# Side-chain swaps in a minibinder against a LeuA dimerisation domain

The target was the allosteric (dimerisation) domain-containing protein of 2-isopropylmalate synthase LeuA from Cyanophyceae.

Target sequence: MDQLQLLDAALRKALVNFYPQIADFELTDYKVRILNGHTGTAAKTRALVESGNGQQRWTTVGVSTNILEASYQAVVEGLEYGLLLHFQAEKALNV

Starting minibinder: SAELEREGRRLVDELLRRVENANSQEEAARILLRGLAEIAIRFLRSGTEAARRVFERIFDSIGARGEEVKRKVERKEQ

A model of the two together, with the target as the first chain:
Amino acid sequence: MDQLQLLDAALRKALVNFYPQIADFELTDYKVRILNGHTGTAAKTRALVESGNGQQRWTTVGVSTNILEASYQAVVEGLEYGLLLHFQAEKALNV
Amino acid sequence: SAELEREGRRLVDELLRRVENANSQEEAARILLRGLAEIAIRFLRSGTEAARRVFERIFDSIGARGEEVKRKVERKEQ
């Protein structure tokens, strides 16, 4: 939880000079589940991150045997999707 | 450690070079974010204080180079 906030803050700090749109994004929910309670010793973690930009919300997922890796994957993909939505909207207006 | 610092700087330089060679802002963002995820997992997985310090410096250095790299990608899109 604290590590996820640290990652999110660090990613935003690194990205804002590349893509100022990051300042408008918000992590709005975070959920974690164990996926493999009955099938063996190597349980997988599924992290779900909900993100928003004030107009749209989206959910991304990370899956790993390590909760931090699953969470990092979900956070990063959330930021990626938000930027892609922005770029796609720009292309639609310019066409 | 000095080894971690050298590895971190190499990873940053390689990542930003790939970002600079992107042909659109969309491609550049995908390369950057996926590279940042790979670096974060690599340096934070160990849990050591030394790796965390290198991680923080790596991400600060990437941010500091952002506007120049973005301008290079913008010129390629034109």
């Amino acid at each position: 939880m604290d590590q996820l906030q640290l990652l999110d803050a660090a990613l935003r700090k690194a990205l804002v000079n590349f893509y100022p749109q990051i300042a408008d994004f918000e992590l709005t929910d975070y959920k974690v589940r164990i996926l493999n309670g009955h099938t063996g010793t190597a349980a997988k973690t599924r992290a779900l991150v909900e993100s928003g930009n004030g107009q749209q919300r989206w959910t991304t997922v990370g899956v790993s045997t390590n909760i931090l890796e699953a969470s990092y994957q979900a956070v990063v993909e959330g930021l990626e999707y938000g930027l892609l939505l922005h770029f796609q909207a720009e292309k639609a207006l310019n066409v | 450690s000095a080894e971690l610092e050298r590895e971190g700087r190499r990873l940053v330089d390689e990542l930003l070079r790939r970002v600079e060679n992107a042909n659109s802002q969309e491609e550049a963002a995908r390369i950057l974010l996926r590279g940042l995820a790979e670096i974060a997992i690599r340096f934070l997985r160990s849990g050591t204080e030394a790796a965390r310090r290198v991680f923080e410096r790596i991400f600060d250095s990437i941010g500091a180079r952002g506007e120049e790299v973005k301008r290079k990608v913008e010129r390629k899109e034109q």

All structures and binding effects described here were predicted by computation, and none was measured.

## 1. Ala37 to Leu

Swapping Ala37 to Leu in the binder's second helix was predicted to strengthen binding greatly. Alanine had reached only the target's Val76, whereas leucine also met Tyr72 and Gln73 on the same target helix. The larger nonpolar side chain probably filled space that a methyl group had left open. This mutant became the parent sequence.

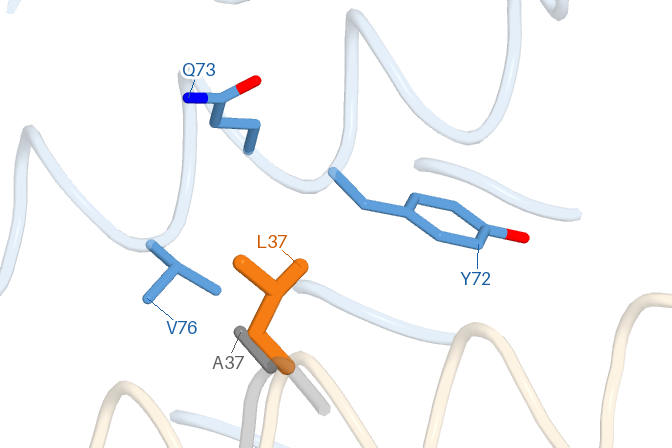
Ala37 to Leu beside target Tyr72, Gln73 and Val76, with the old side chain gray, the new one orange and target residues blue. These views use one predicted model apiece and draw its polar contacts as dashes; the text follows the consensus of the predictions, so the two can differ.

## 2. Leu33 to Phe, Arg45 to Ser

The predicted effect of Leu33 to Phe with Arg45 to Ser, both in the second helix, was positive. Phenylalanine kept leucine's contacts with target Leu15, Val76, Leu79 and Glu80 and added Leu83, while serine gave up arginine's salt bridge to target Glu69. Fuller coverage of a largely hydrophobic patch may have outweighed that loss, though neither swap was tested alone. Both were carried forward.

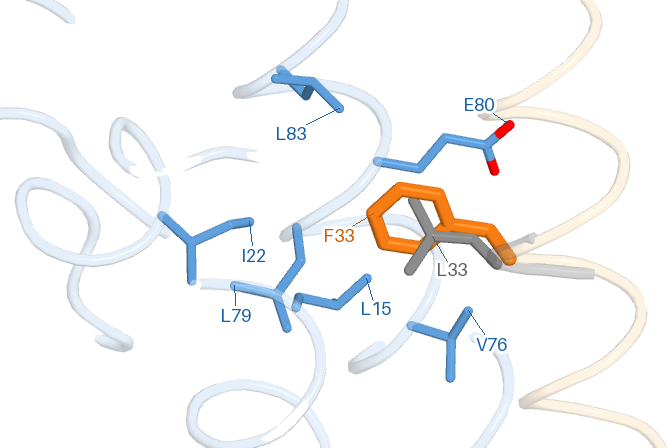
Leu33 to Phe among target Leu15, Val76, Leu79, Glu80 and Leu83.

## 3. Phe33 to Trp

With Phe33 changed to Trp, the mutant scored far below the parent sequence. Tryptophan touched the same target residues plus Leu11, but farther along the helix, binder Ala40 and Leu44 lost target Leu7. The double ring was probably too bulky to fit without shifting the helix, so an added contact did not mean a better fit. Phe33 stayed.

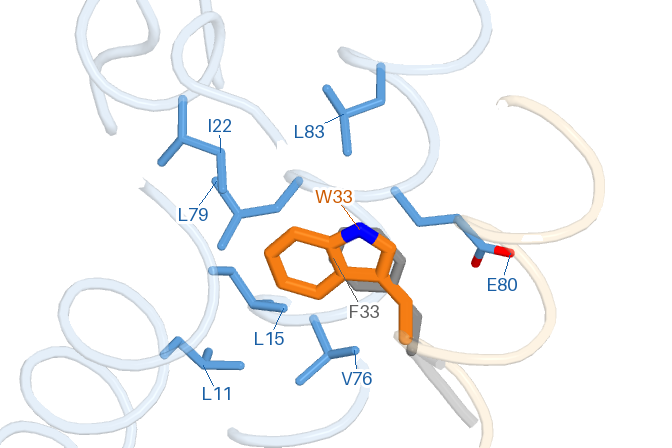
Phe33 to Trp among target Leu11, Leu15, Val76, Leu79 and Leu83.

## 4. Ser45 to Thr, Glu56 to Leu, Val69 to Ile, Lys70 to Arg

Together, Ser45 to Thr, Glu56 to Leu, Val69 to Ile and Lys70 to Arg were expected to enhance affinity. Thr45 settled against target Leu68, and Leu56, in the third helix, against target Leu6, where the old side chains had made only glancing contact. Ile69 and Arg70 stayed on target Phe18, with Arg70 preserving the hydrogen bond to its backbone. More nonpolar surface against the target's leucines was a plausible reason, but no single swap could be credited. This mutant became the parent sequence.

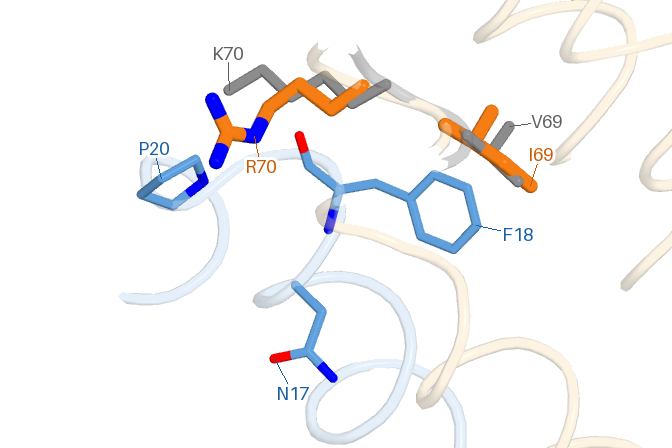
Lys70 to Arg and Val69 to Ile near target Asn17, Phe18 and Pro20.

## 5. Leu32 to Lys

Replacing Leu32 with Lys in the second helix was expected to hurt binding badly. Leucine had rested against target Leu15 and Phe18. Lysine lost Leu15 and hydrogen-bonded to target Tyr19, while binder Ile69 came away from Phe18. The new bond apparently could not make up for putting a charge into a hydrophobic cluster, and the swap was dropped.

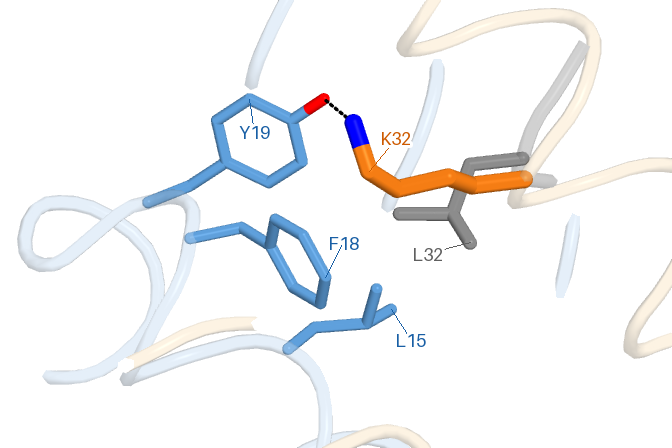
Leu32 to Lys beside target Leu15, Phe18 and Tyr19.

## 6. Glu67 to Lys

The third-helix swap Glu67 to Lys left predicted binding about the same. The hydrogen bond to target Asn17 ran from backbone to backbone, which likely explained why it survived a charge reversal. Lysine also leaned on Asn17, while binder Arg70 lost its packing against target Phe18. The parent sequence was kept.

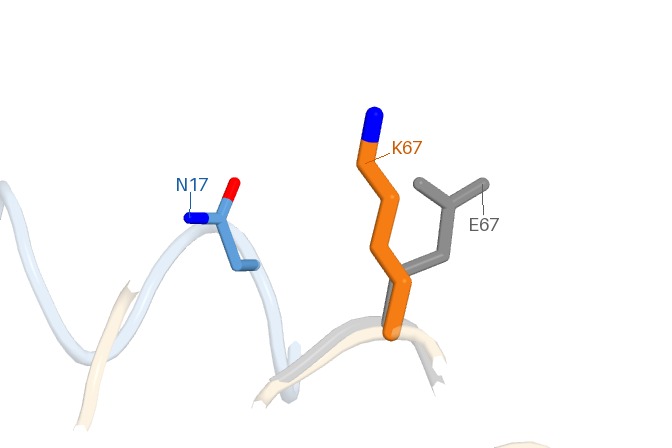
Glu67 to Lys next to target Asn17.

## 7. Leu32 to Val, Leu44 to Phe

Combining Leu32 to Val with Leu44 to Phe had a strongly negative predicted effect. The shorter valine held target Phe18 but no longer reached Leu15. Farther along the second helix, Phe44 kept target Gln3 and Tyr72 but traded Leu7 for Leu6, and binder Ala40 lost Leu7 too. Either swap could have loosened the hydrophobic fit, and neither was retained.

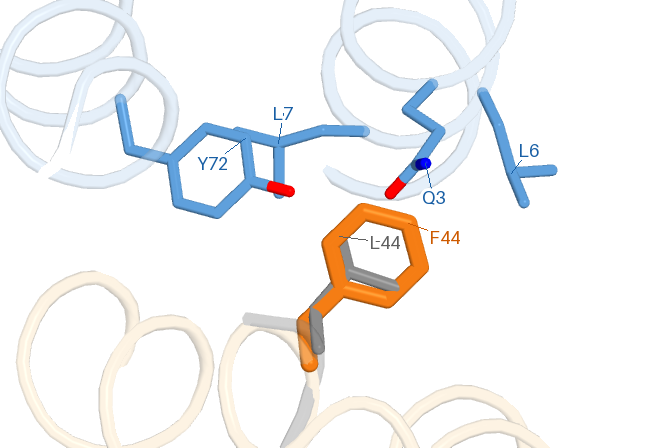
Leu44 to Phe among target Gln3, Leu6, Leu7 and Tyr72.

## 8. Ala40 to Leu, Leu44 to Phe

Ala40 to Leu plus Leu44 to Phe was predicted to weaken binding sharply. Leu40 added target Tyr72 to alanine's contact with Leu7, but Phe44 lost Gln3 and Leu7, keeping only Tyr72. Binder Leu36 also slipped off target Leu11. Enlarging side chains one helical turn apart may have crowded this region, although the blame could not be divided. Both swaps were discarded.

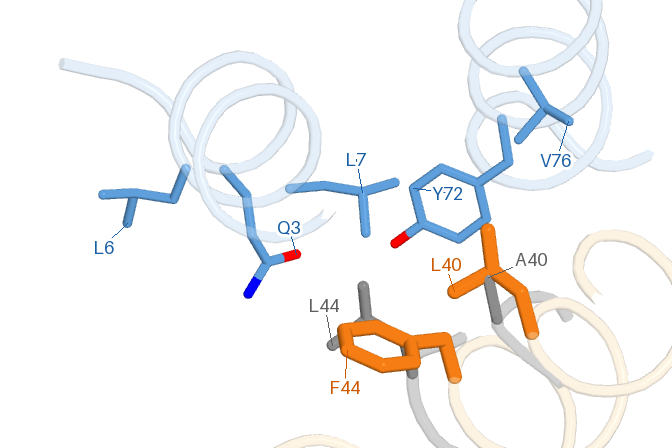
Leu44 to Phe and Ala40 to Leu near target Gln3, Leu6, Leu7 and Tyr72.

## 9. Gln25 to Leu, Arg70 to Lys

The mutant carrying Gln25 to Leu and Arg70 to Lys scored below the parent sequence. Leu25, early in the second helix, kept target Phe87 and gained side-chain contact and a backbone hydrogen bond with target Tyr19. Lys70 engaged target Phe18 as arginine had, though binder Glu67 lost its bond to target Asn17. The contacts did not clearly explain the decline, and the parent sequence stood.

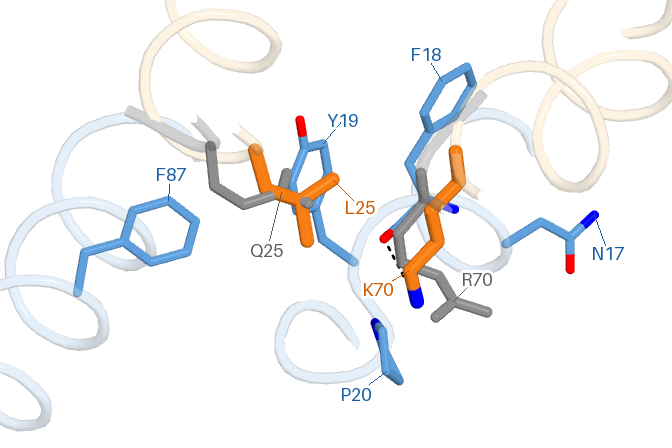
Arg70 to Lys and Gln25 to Leu with target Asn17, Phe18, Tyr19 and Phe87.

## 10. Ile41 to Tyr

Changing Ile41 to Tyr in the second helix was expected to make little difference to affinity. Tyrosine kept isoleucine's contact with target Glu69 and added Tyr72, while binder Thr45 moved from target Leu68 to a hydrogen bond with Glu69. The position seemed to have room for a ring without profiting from it, so Ile41 remained.

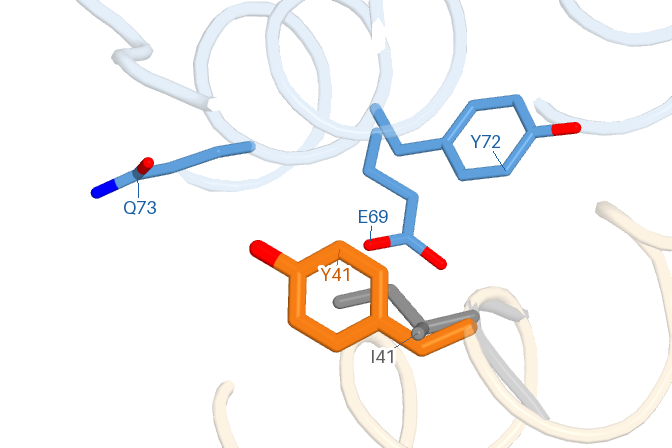
Ile41 to Tyr beside target Glu69, Tyr72 and Gln73.

## 11. Ala40 to Asp, Asp60 to Asn

Ala40 to Asp together with Asp60 to Asn was expected to reduce affinity severely. Asp40 hydrogen-bonded to target Tyr72 but abandoned Leu7, and the neutral Asn60, in the third helix, could not keep the salt bridge to target Lys13. A carboxylate beside a nonpolar surface is costly to strip of water, which made Asp40 a suspect, though it was not tested alone. Neither swap was kept.

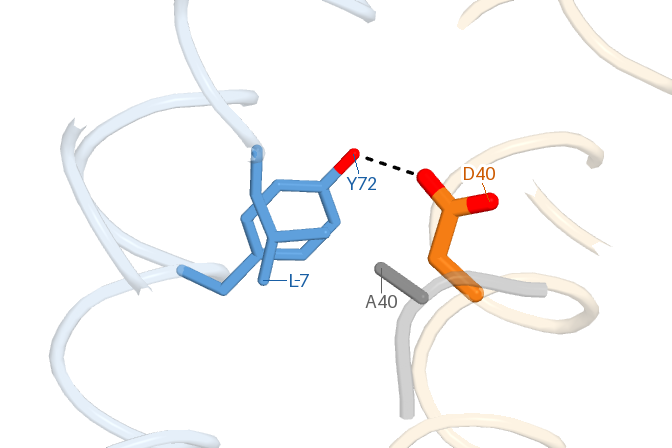
Ala40 to Asp near target Leu7 and Tyr72.

## 12. Ala29 to Asp, Leu37 to Met

The predicted effect of Ala29 to Asp with Leu37 to Met was strongly negative. Asp29 still touched and hydrogen-bonded to target Tyr19, but its binder neighbours Gln25 and Glu26 lost target Phe87. Met37 kept target Gln73 and Val76 while losing Tyr72. A new charge among aromatic rings, a poorer fit at position 37, or both could have been responsible. The parent sequence was unchanged.

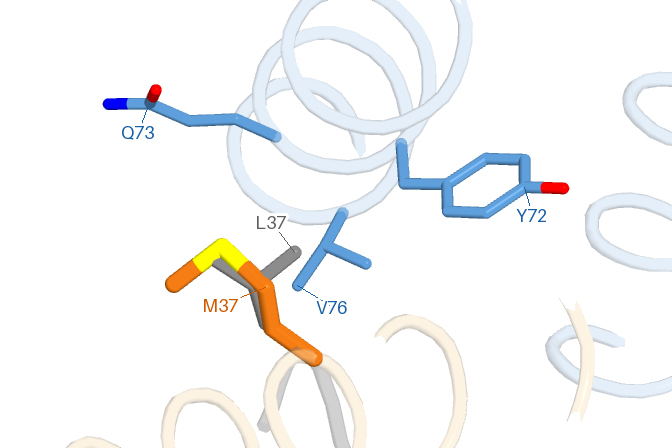
Leu37 to Met beside target Tyr72, Gln73 and Val76.

## 13. Leu32 to Arg

Swapping Leu32 to Arg was predicted to weaken binding greatly. Arginine retained target Leu15 and Phe18 and added a hydrogen bond to Tyr19, yet binder Glu67 and Arg70 lost their bonds to the target backbone, and Ile69 left Phe18. As with lysine, a long, charged side chain here seemed to disturb the third helix's hold around Phe18. Leu32 stayed.

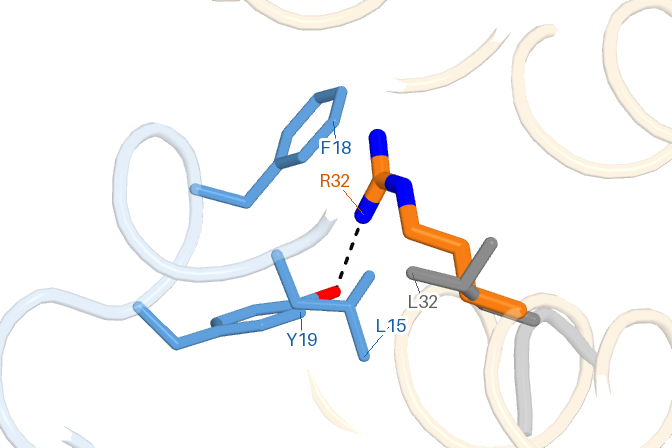
Leu32 to Arg beside target Leu15, Phe18 and Tyr19.

## 14. Ala28 to Met, Ile69 to Asp

Ala28 to Met paired with Ile69 to Asp was expected to hurt binding. In the second helix, Met28 reached target Phe18 and Tyr19, where alanine had only grazed Tyr19. Asp69 all but lost isoleucine's contact with Phe18, and the salt bridge from binder Asp60 to target Lys13 disappeared. Replacing a nonpolar partner of Phe18 with a charge may have cost more than methionine supplied. The pair was dropped.

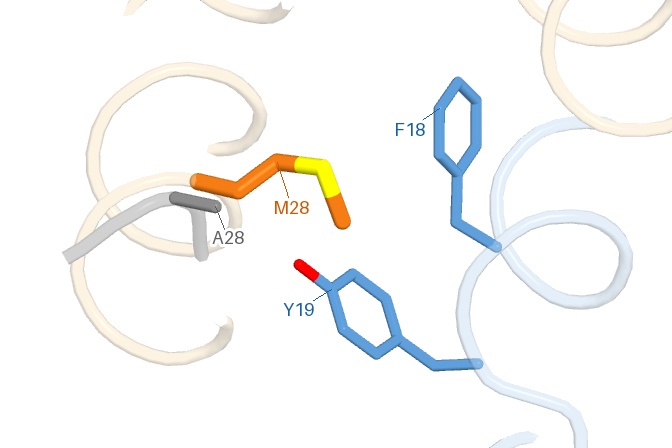
Ala28 to Met next to target Phe18 and Tyr19.

## 15. Ala29 to Tyr, Leu37 to Phe, Ala40 to Val, Arg52 to Lys

A mutant with Ala29 to Tyr, Leu37 to Phe, Ala40 to Val and Arg52 to Lys scored below the parent sequence. Tyr29 spread across target Glu80, Leu83, Leu84 and Phe87 but lost the backbone hydrogen bond to Tyr19. Val40 added target Tyr72, while Phe37 and Lys52 kept their predecessors' partners. Elsewhere, binder Thr45 left target Leu68 and binder Phe59 left target Leu7. The combined bulk may have unseated the helices, and none of these swaps was adopted.

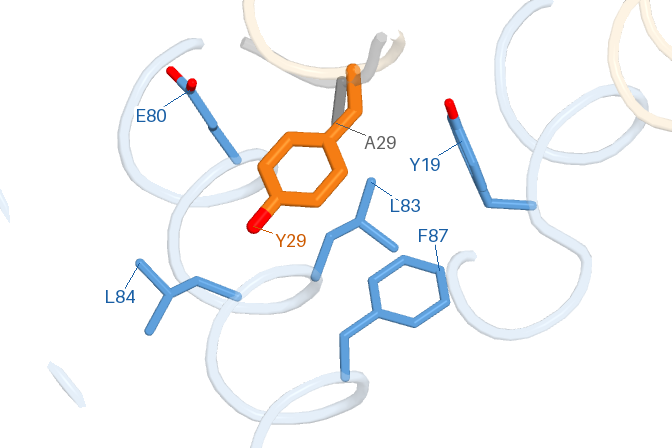
Ala29 to Tyr among target Tyr19, Glu80, Leu83, Leu84 and Phe87.

## 16. Leu16 to Ile, Phe59 to Tyr

The predicted effect of Leu16 to Ile with Phe59 to Tyr was roughly neutral. In the first helix, leucine had only brushed target Phe18, and isoleucine made no lasting contact. In the third, Tyr59 covered target Leu7, Ala10 and Leu11 just as phenylalanine had, suggesting that the ring mattered more than the hydroxyl. The parent sequence was retained.

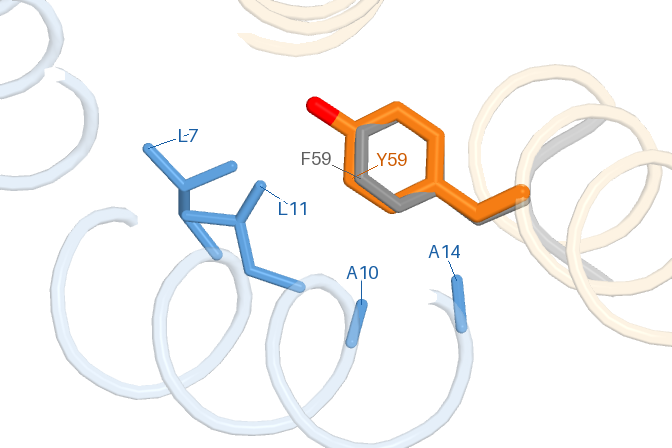
Phe59 to Tyr against target Leu7, Ala10 and Leu11.

## 17. Arg52 to Thr, Asp60 to Glu

With Arg52 to Thr and Asp60 to Glu in the third helix, the mutant scored about level with the parent sequence. Threonine nearly lost arginine's contact with target Leu6, and glutamate did not maintain the salt bridge to target Lys13. Both interactions therefore looked dispensable, which also pointed toward Asp40 as the larger problem in mutant 11. Neither swap was carried forward.

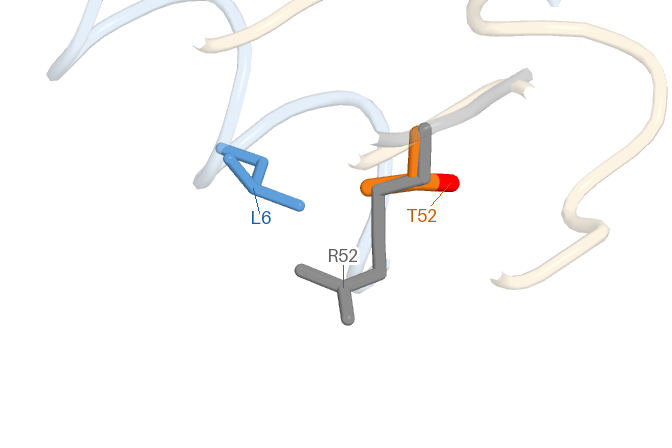
Arg52 to Thr near target Leu6.

## The resulting design

Mutant 4 was the best overall. It scored far above the starting design and had a confidently predicted interface, carrying Phe33, Leu37, Thr45, Leu56, Ile69 and Arg70 as its changes.

Final sequence: SAELEREGRRLVDELLRRVENANSQEEAARILFRGLLEIAIRFLTSGTEAARRVFLRIFDSIGARGEEIRRKVERKEQ

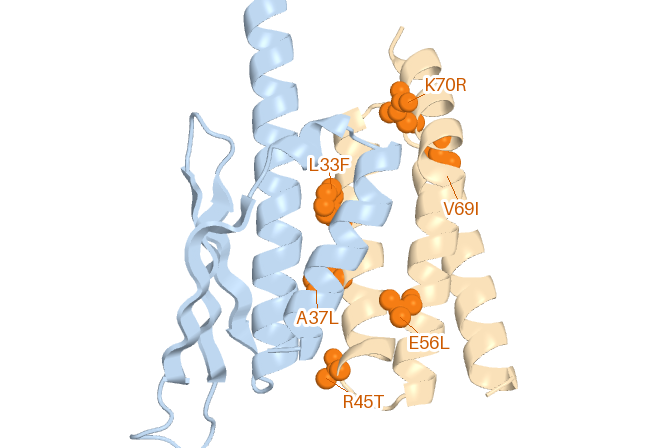
The final complex, with the target pale blue, the binder pale orange and the side chains that differ from the start as orange spheres.

## What the predictions favored

The predictions favored well-fitted nonpolar side chains along the binder's second helix. Leu37 against target Tyr72, Gln73 and Val76 gave the only gain traceable to a single swap. The preferred set also included Leu32 against target Leu15 and Phe18, Phe33 in the patch between target Leu15 and Leu83, and Ala40 and Leu44 by target Leu7. Ala29 beside target Tyr19 was never bettered.

In the third helix, they favored a Phe or Tyr ring at position 59 over target Leu7, Ala10 and Leu11. Leu56 on target Leu6, and Ile69 and Arg70 on target Phe18, were supported only as a group with Thr45. Binder positions 16, 41, 52, 60 and 67 tolerated the alternatives in the neutral mutants.

The clearest things to avoid were Lys or Arg at position 32 and Trp at 33. Combinations containing Val32, Phe44, anything larger than Ala at 29 or 40, or Asp69 were also disfavored, though individual blame was uncertain. Across these predictions, an extra contact or hydrogen bond was a poor trade for disturbing the hydrophobic fit.